# Editing an antibody against ribosomal protein uL22

The target is large ribosomal subunit protein uL22.

Target sequence: MAQIRSESKFVRISSSKLKTTADLIRGQRIRLAQQSLEYLPNRGAKLLRKCLASLVANAEDRGVRNADNLVLTKVEIGTGPIMRRIRPMSRGQAFVIRKRLSHIFMAVDVPELS

Starting antibody Fv, with each chain numbered sequentially: VH: EVQLVQSGAEVKKPGASVKVSCKASGYNFFFTALYWVRQAPGQGLEWIGEILVVSGGTNFNEKFKSRATLTVDTSTSTAYLELSSLRSEDTAVYYCARLQEDYYWGQGTLVTVSS VL: DIQMTQSPSSLSASVGDRVTITCKASQNVGFDLAWFQQKPGKAPKGLIRSATTRQSGVPSRFSGSGSGTDFTLTISSLQPEDFATYYCQQLGSDDFTFGQGTKVEIK

Folding the sequences together gives this model.
């Protein structure tokens, strides 16, 4: 069994904000996952939808005829590096804001392709 | 504990309509798809159509497209198949199913069409 | 649209036998093929999705193989509870057609 994969690294959102939506679409057929993500109004759903579109494109490049019915078996959210931001304050002072980035990994399982 | 519980058996005359219900429990109904399949006595399985609950979008076997209607009621987590202009060859057990990563089927609803 | 032809339409076998059922699609369906088991008076039960992936709770003696147009369900050592009718279904187009079924009977 081979995998077709896509990933979105260094997305500017916390993993906790992605995880609920990722759990919702795991195990859905791609057609349903696309519609579920389109319905949801949050930024995490938009980022997941972009990653899913890449997965579909990768499947089509590998010769999958109708990717819409493949089962989305892997939706994993990884923690990425902390992005440091400096916010100026009055009187020349500054403080550091830390934002954690996340990674999105998606896959479908396919039989071997020649 | 996913369950799909269907309405009881129906007897109809030719030309009538039937509406079979399928009540879902144990999962998030809104973010799912439901399939309808039938099986005539002693025969194989025949796909009727699919409804994606989140959008209301439907997809039909061309054989049934003019006579079948798929709807959902999200407040009761219930899907419906309505089949109109019934004929004797529509006598079958009608199943609803959730066919995603895991597969769950309703118990079936016998619809008998006789004069 | 896509015709699914199962072979054989029926077979007789003994407990412990290796059983092979084939399913041929009239067009390439990629990997979008499921296998189901149905016993008399019962709803179908899912066995295999995506040509090769066993459903949860399905014994390891059931295996699926193939892609494109030619698919196989194998039962490596038939058990008494495996006497049933088996169906393939393609999901590679919008009409989701079933094969005609293969009845596995006790010899």
């Amino acid at each position: 069994m081979a995998q077709i994969r896509s990933e979105s690294k260094f997305v500017r959102i916390s993993s906790s904000k992605l995880k609920t939506t990722a759990d919702l679409i795991r195990g859905q057929r791609i057609r349903l996952a696309q519609q579920s993500l389109e319905y949801l109004p949050n930024r995490g759903a938009k980022l997941l939808r972009k990653c899913l579109a890449s997965l579909v494109a990768n499947a089509e490049d590998r010769g999958v005829r109708n990717a819409d019915n493949l089962v989305l078996t892997k939706v994993e959210i990884g923690t990425g590096p902390i992005m440091r931001r400096i916010r100026p304050m009055s009187r020349g002072q500054a403080f550091v804001i830390r934002k954690r980035l996340s990674h999105i990994f998606m896959a479908v399982d396919v039989p071997e392709l020649s | 504990e996913v369950q799909l519980v269907q309405s009881g058996a129906e007897v109809k005359k030719p030309g009538a309509s039937v509406k079979v219900s399928c009540k879902a429990s144990g999962y998030n109904f809104f973010f799912t798809a439901l399939y309808w399949v039938r099986q005539a006595p002693g025969q194989g399985l025949e796909w009727i159509g699919e409804i994606l609950v989140v959008s209301g979008g439907t997809n039909f076997n061309e054989k049934f497209k003019s006579r079948a209607t798929l709807t959902v009621d999200t407040s009761t987590s219930t899907a419906y198949l309505e089949l109109s202009s019934l004929r004797s060859e529509d006598t079958a057990v009608y199943y609803c199913a959730r066919l995603q990563e895991d597969y769950y089927w309703g118990q079936g609803t016998l619809v008998t069409v006789s004069s | 649209d896509i015709q699914m032809t199962q072979s054989p339409s029926s077979l007789s076998a003994s407990v412990g036998d290796r059983v092979t059922i084939t399913c041929k699609a009239s067009q390439n369906v990629g990997f979008d093929l499921a296998w189901f088991q149905q016993k008399p008076g019962k709803a179908p039960k899912g066995l295999i999705r995506s040509a090769t992936t066993r459903q949860s709770g399905v014994p390891s003696r059931f295996s699926g193989s193939g892609s494109g147009t030619d698919f196989t369900l194998t039962i490596s050592s038939l058990q008494p509870e495996d006497f049933a009718t088996y169906y393939c279904q393609q999901l590679g187009s919008d009409d989701f057609t079933f094969g005609q079924g293969t009845k596995v009977e006790i010899k």

All structures and binding effects here are computed rather than measured.

## Round 1

Replacing light-chain aspartate 32 with phenylalanine, in CDR-L1, is predicted to be beneficial. The aspartate only grazes the target's Asn66, Asn69 and Leu70, whereas the ring settles against Val64, Asn69 and Leu70. Neighboring light-chain Phe31 also gains target Leu70 while losing Leu113. This partly hydrophobic patch probably suits a ring better than a charge, and the variant becomes the incumbent, the design that further replacements build on.

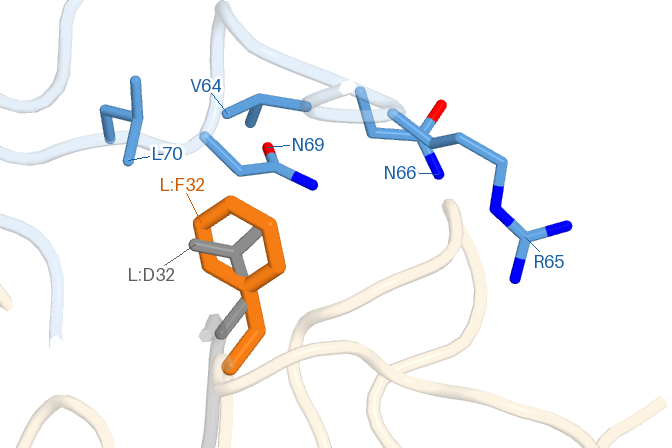
Light-chain aspartate 32 to phenylalanine near target Val64, Asn69 and Leu70, with the old side chain gray, the new one orange and the target blue. Here and below, any dashes link polar atoms that lie close in one sampled model; the text counts only contacts that most of the models share.

## Round 2

Light-chain threonine 53 to isoleucine, in CDR-L2, gives a better predicted binder. Threonine has no lasting partner, but isoleucine reaches the target's Met1 and Asp109. The larger side chain seems to extend the interface from an idle position, and it is kept.

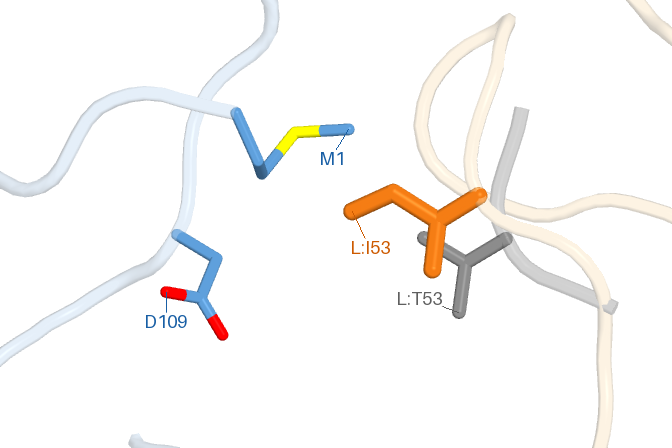
Light-chain threonine 53 to isoleucine, beside target Met1 and Asp109.

## Round 3

Heavy-chain valine 54 to isoleucine, in CDR-H2, is predicted to be deleterious. Both residues rest on Gln35 and Tyr39 of a target helix, and isoleucine adds Ser36. The contacts do not explain the loss, though the extra bulk may fit awkwardly. Valine stays.

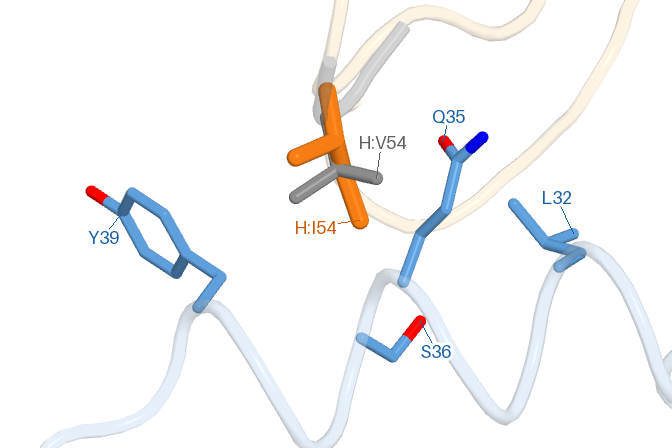
Heavy-chain valine 54 to isoleucine, with target Gln35, Ser36 and Tyr39.

## Round 4

This round combines heavy-chain alanine 33 to proline (CDR-H1), heavy-chain leucine 99 to phenylalanine (CDR-H3) and light-chain aspartate 94 to alanine (CDR-L3). The result is a far poorer predicted binder and is dropped.

In the incumbent, Ala33 brushes target Leu32, Leu99 has no stable contact, and Asp94 forms a salt bridge with target Arg31. The variant cannot be placed reliably on the target. Proline or the bulky ring might distort a loop, but no single replacement can be blamed.

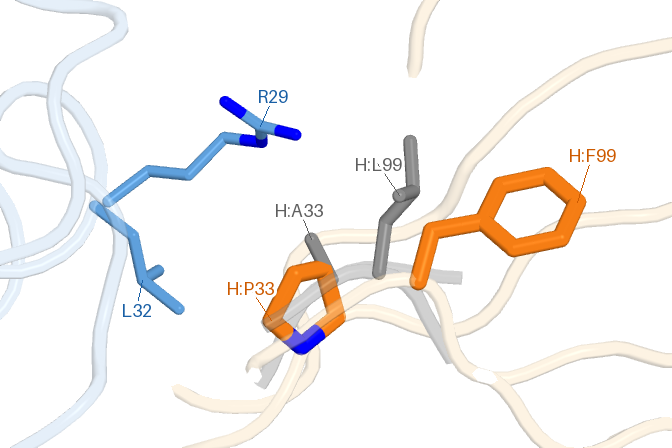
Heavy-chain alanine 33 to proline and leucine 99 to phenylalanine, near target Arg29 and Leu32.

## Round 5

Heavy-chain glutamate 101 to glycine (CDR-H3) comes with light-chain glycine 30 to glutamine (CDR-L1) and glycine 92 to phenylalanine (CDR-L3). Together they are predicted to be beneficial.

Gln30 hydrogen-bonds to the target backbone at Gly63 and Arg65 and lies against Val64 and Arg65, where glycine had no steady contact. Phe92 retains a backbone hydrogen bond to target Asn66, adds one to Asn69, and covers Arg65 and Asn66. Gly101 gives up packing against target Gly27 and Val71 but keeps its backbone bond to Gly27.

Elsewhere, heavy-chain Gln100 now bonds to the backbone of target Leu24 and Arg26, and light-chain Arg49 forms a salt bridge with target Asp109. The credit cannot be divided, and all three replacements enter the incumbent.

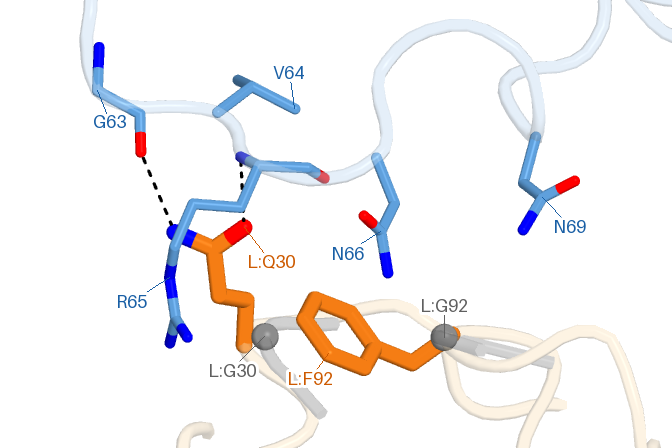
Light-chain glycine 92 to phenylalanine and glycine 30 to glutamine, around target Gly63 through Asn66 and Asn69.

## Round 6

Changing light-chain aspartate 94 to leucine is predicted to be neutral. The salt bridge to target Arg31 gives way to glancing contact with Arg29, Arg31 and Asn69. That bridge may be worth little, as is common when water competes for the charges. The incumbent keeps Asp94.

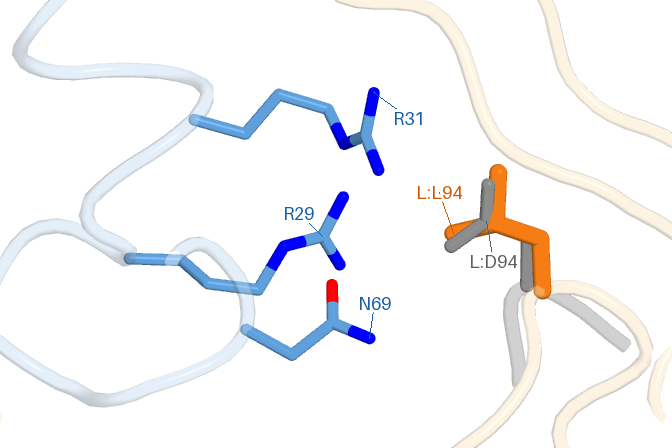
Light-chain aspartate 94 to leucine, near target Arg29, Arg31 and Asn69.

## Round 7

Light-chain phenylalanine 96 to tyrosine, in CDR-L3, makes a poorer predicted binder. Phenylalanine leans on target Arg29, while tyrosine hydrogen-bonds to it instead. The new bond may not repay the lost packing and the cost of taking a hydroxyl out of water. Phe96 remains.

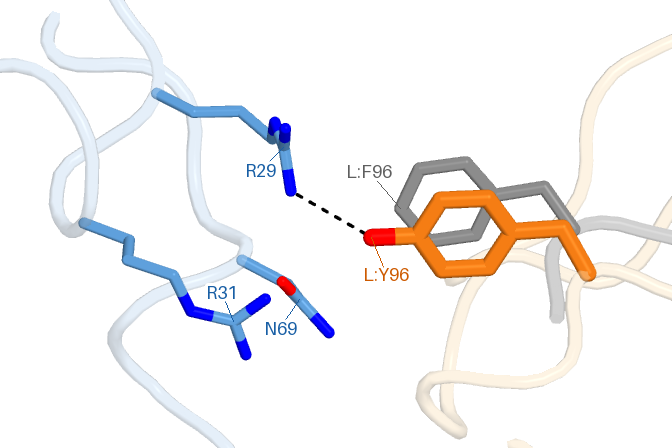
Light-chain phenylalanine 96 to tyrosine, with target Arg29, Arg31 and Asn69.

## Round 8

Heavy-chain glutamine 100 to glutamate (CDR-H3), light-chain glutamine 30 to lysine and light-chain phenylalanine 92 to tryptophan are jointly predicted to be strongly deleterious.

Glu100 lacks the amide that donates hydrogen bonds to the backbone of target Leu24 and Arg26, and it sits against Leu32 instead. Lys30 leaves target Gly63 through Arg65 for Pro111, and Trp92 loses the bond to Asn66. The salt bridge of light-chain Arg49 goes too. Such scattered changes suggest a shifted interface, and the set is discarded.

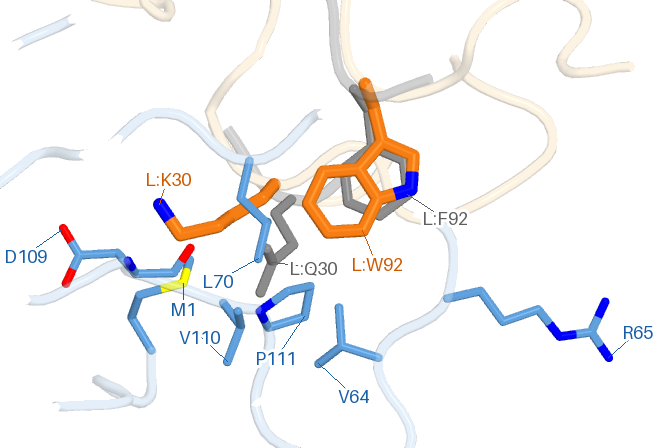
Light-chain phenylalanine 92 to tryptophan and glutamine 30 to lysine near target Val64, Arg65 and Pro111, with the old binder laid onto the new pose.

## Round 9

Three heavy-chain replacements, alanine 33 to isoleucine, valine 54 to tyrosine and serine 55 to leucine, yield a far poorer predicted binder. The original small residues face the target helix at Leu32, Gln35 and Tyr39, with Ser55 hydrogen-bonded to Gln35. No trustworthy arrangement emerges for the variant, so crowding is only a plausible guess. The incumbent stands.

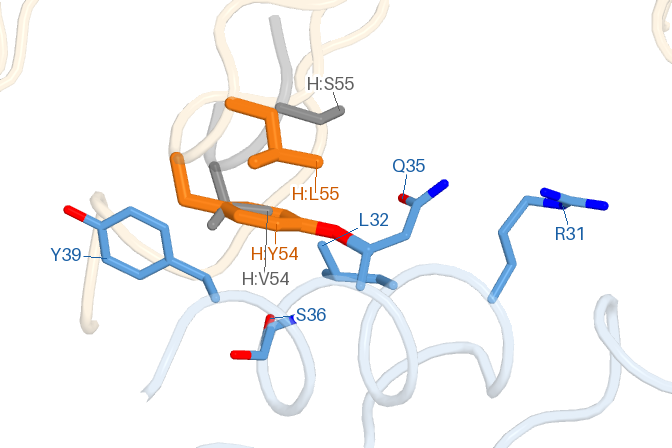
Heavy-chain valine 54 to tyrosine and serine 55 to leucine, beside target Leu32, Gln35 and Tyr39.

## Round 10

Heavy-chain glutamine 100 to lysine is predicted to be neutral. Lysine preserves the hydrogen bonds to the backbone of target Leu24 and Arg26 and adds Asp23, while losing the packing against Gly27. Either donor apparently serves these backbone carbonyls, and Gln100 is retained.

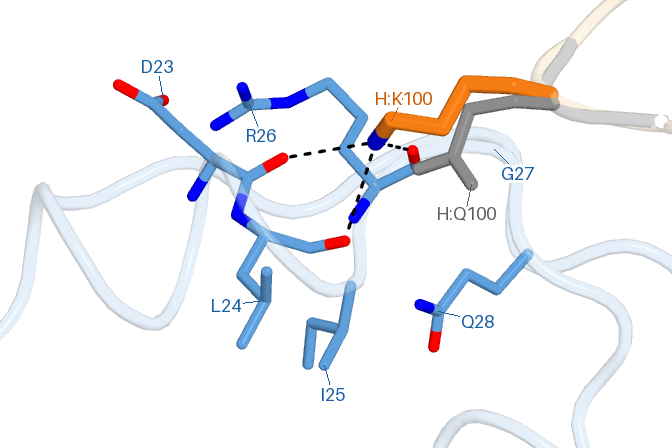
Heavy-chain glutamine 100 to lysine, along target Asp23 through Gln28.

## Round 11

In heavy-chain CDR-H2, glutamate 50 to aspartate, leucine 52 to arginine and valine 54 to asparagine are together predicted to be severely deleterious. The incumbent's Glu50 pairs with target Arg29, Leu52 lies against Arg31 and Leu32, and Val54 meets Gln35 and Tyr39.

The variant's placement is too uncertain to read. A shorter acid, a positive charge near target arginines and lost hydrophobic surface could each contribute. None of the replacements is kept.

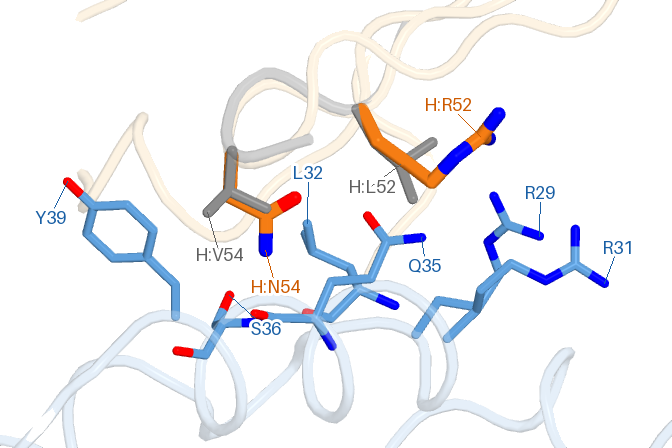
Heavy-chain leucine 52 to arginine and valine 54 to asparagine near target Arg29, Arg31 and Tyr39, with the variant laid onto the earlier pose.

## Round 12

The prediction for heavy-chain threonine 32 to asparagine, in CDR-H1, is neutral. Threonine skims target Leu32, and asparagine is just as loosely engaged with Gln28 and Leu32. Neither seems to contribute much, so the incumbent is unchanged.

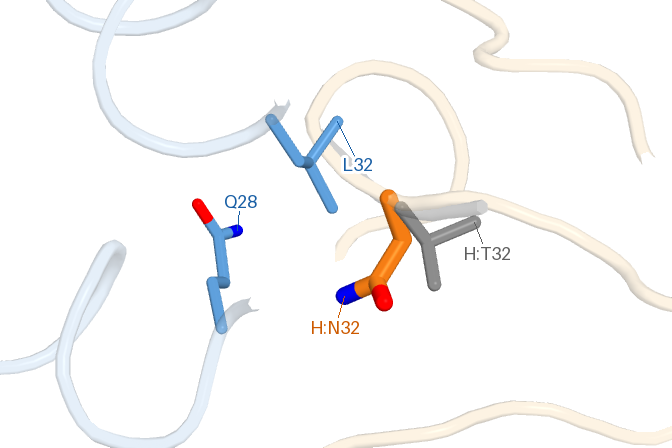
Heavy-chain threonine 32 to asparagine, near target Gln28 and Leu32.

## Round 13

Heavy-chain leucine 52 to phenylalanine, with light-chain phenylalanine 32 to asparagine and serine 93 to alanine (CDR-L3), produces a poorer predicted binder. Phe52 adds contact with target Arg29 and Gln35, but Asn32 surrenders the ring's packing against Val64, Asn69 and Leu70. Position 93 stays marginal, and heavy-chain Gln100 loses its bonds to the target backbone. Round 1 makes the missing ring a likely contributor, though it is not isolated here. The set is dropped.

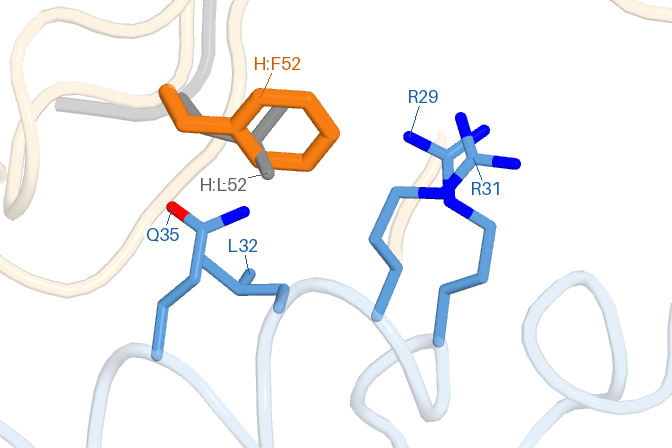
Heavy-chain leucine 52 to phenylalanine, with target Arg29, Arg31, Leu32 and Gln35.

## Round 14

Heavy-chain glycine 101 to alanine joins light-chain serine 50 to alanine (CDR-L2) and phenylalanine 92 to tyrosine, and the combination is predicted to be neutral. Tyr92 reproduces phenylalanine's contacts, and Ala50 remains peripheral. Ala101 keeps the backbone bond to target Gly27 and adds packing there, while heavy-chain Gln100 trades its hydrogen bonds for contact with target Gln28. These effects may be small or may cancel, and the incumbent holds.

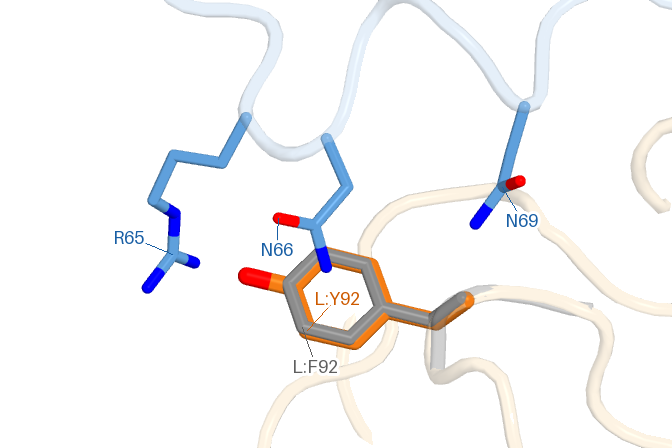
Light-chain phenylalanine 92 to tyrosine, beside target Arg65, Asn66 and Asn69.

## Round 15

Light-chain serine 50 to isoleucine is neither a better nor a poorer predicted binder. Isoleucine covers target Asp109, Val110 and Pro111, a stretch that serine hardly reaches, but light-chain Ile53 loses Asp109 and Val110. The isoleucines appear to compete for one surface. Ser50 stays.

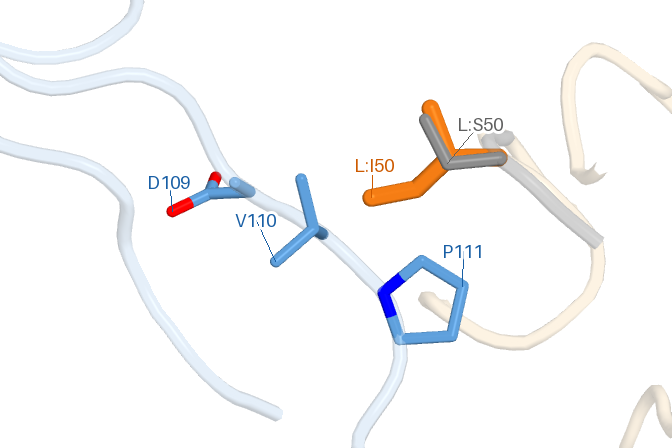
Light-chain serine 50 to isoleucine, with target Asp109, Val110 and Pro111.

## Round 16

Heavy-chain valine 54 to phenylalanine, plus light-chain arginine 49 to serine (framework) and threonine 52 to isoleucine (CDR-L2), is predicted to be deleterious. Phe54 spreads farther across the target helix, but heavy-chain Leu52 loses target Arg31 and heavy-chain Ser55 loses its bond to Gln35. On the light chain, Ser49 cannot maintain the salt bridge to target Asp109, although Ile52 gains packing against Met1 and Pro111. The losses apparently outweigh the gains, and the variant is set aside.

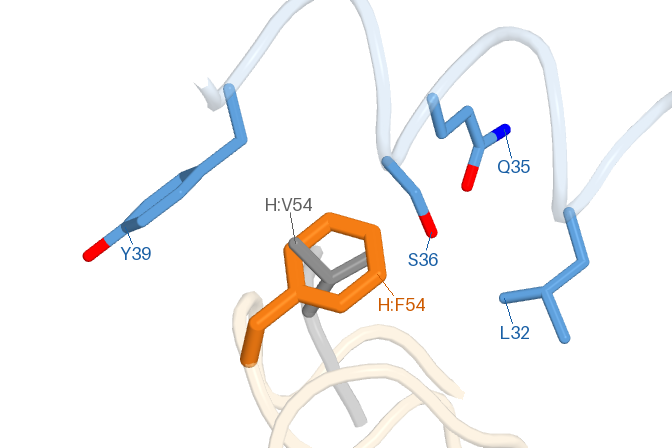
Heavy-chain valine 54 to phenylalanine, with target Leu32, Gln35, Ser36 and Tyr39.

## The final design and what uL22 asks of a binder

The incumbent from round 5 is the best overall, a far better predicted binder than the start, with a confidently modelled interface. It carries the new heavy-chain Gly101 and light-chain Gln30, Phe32, Ile53 and Phe92.

Final sequence: VH: EVQLVQSGAEVKKPGASVKVSCKASGYNFFFTALYWVRQAPGQGLEWIGEILVVSGGTNFNEKFKSRATLTVDTSTSTAYLELSSLRSEDTAVYYCARLQGDYYWGQGTLVTVSS VL: DIQMTQSPSSLSASVGDRVTITCKASQNVQFFLAWFQQKPGKAPKGLIRSATIRQSGVPSRFSGSGSGTDFTLTISSLQPEDFATYYCQQLFSDDFTFGQGTKVEIK

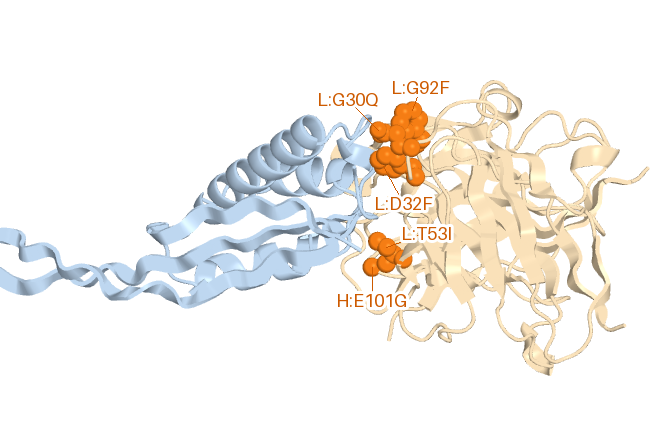
The final complex, with the target pale blue, the binder pale orange and the side chains that differ from the start as orange spheres.

On the light chain, the predictions favor aromatic rings at 31, 32 and 92 over the target stretch from Val64 to Leu70, with Gln30 bonding to its backbone. A hydrophobic residue at 53 and the positive Arg49 engage the area around target Asp109, while Phe96 suits target Arg29 better than tyrosine does. Only Phe32 and Ile53 show a predicted benefit as lone replacements.

On the heavy chain, the untested Phe30 and Phe31 cover target Tyr39 and its surroundings, and Glu50 pairs with Arg29. The favored designs keep Leu52, compact Val54 and polar Ser55 along the target helix, a hydrogen-bond donor at 100, and a backbone bond from 101 to target Gly27.

The predictions disfavor added bulk at heavy-chain 54, several simultaneous changes facing the helix, and combinations that remove light-chain Phe32 or Arg49. Above all, they favor new packing from underused positions, provided it leaves the neighbors' useful contacts in place.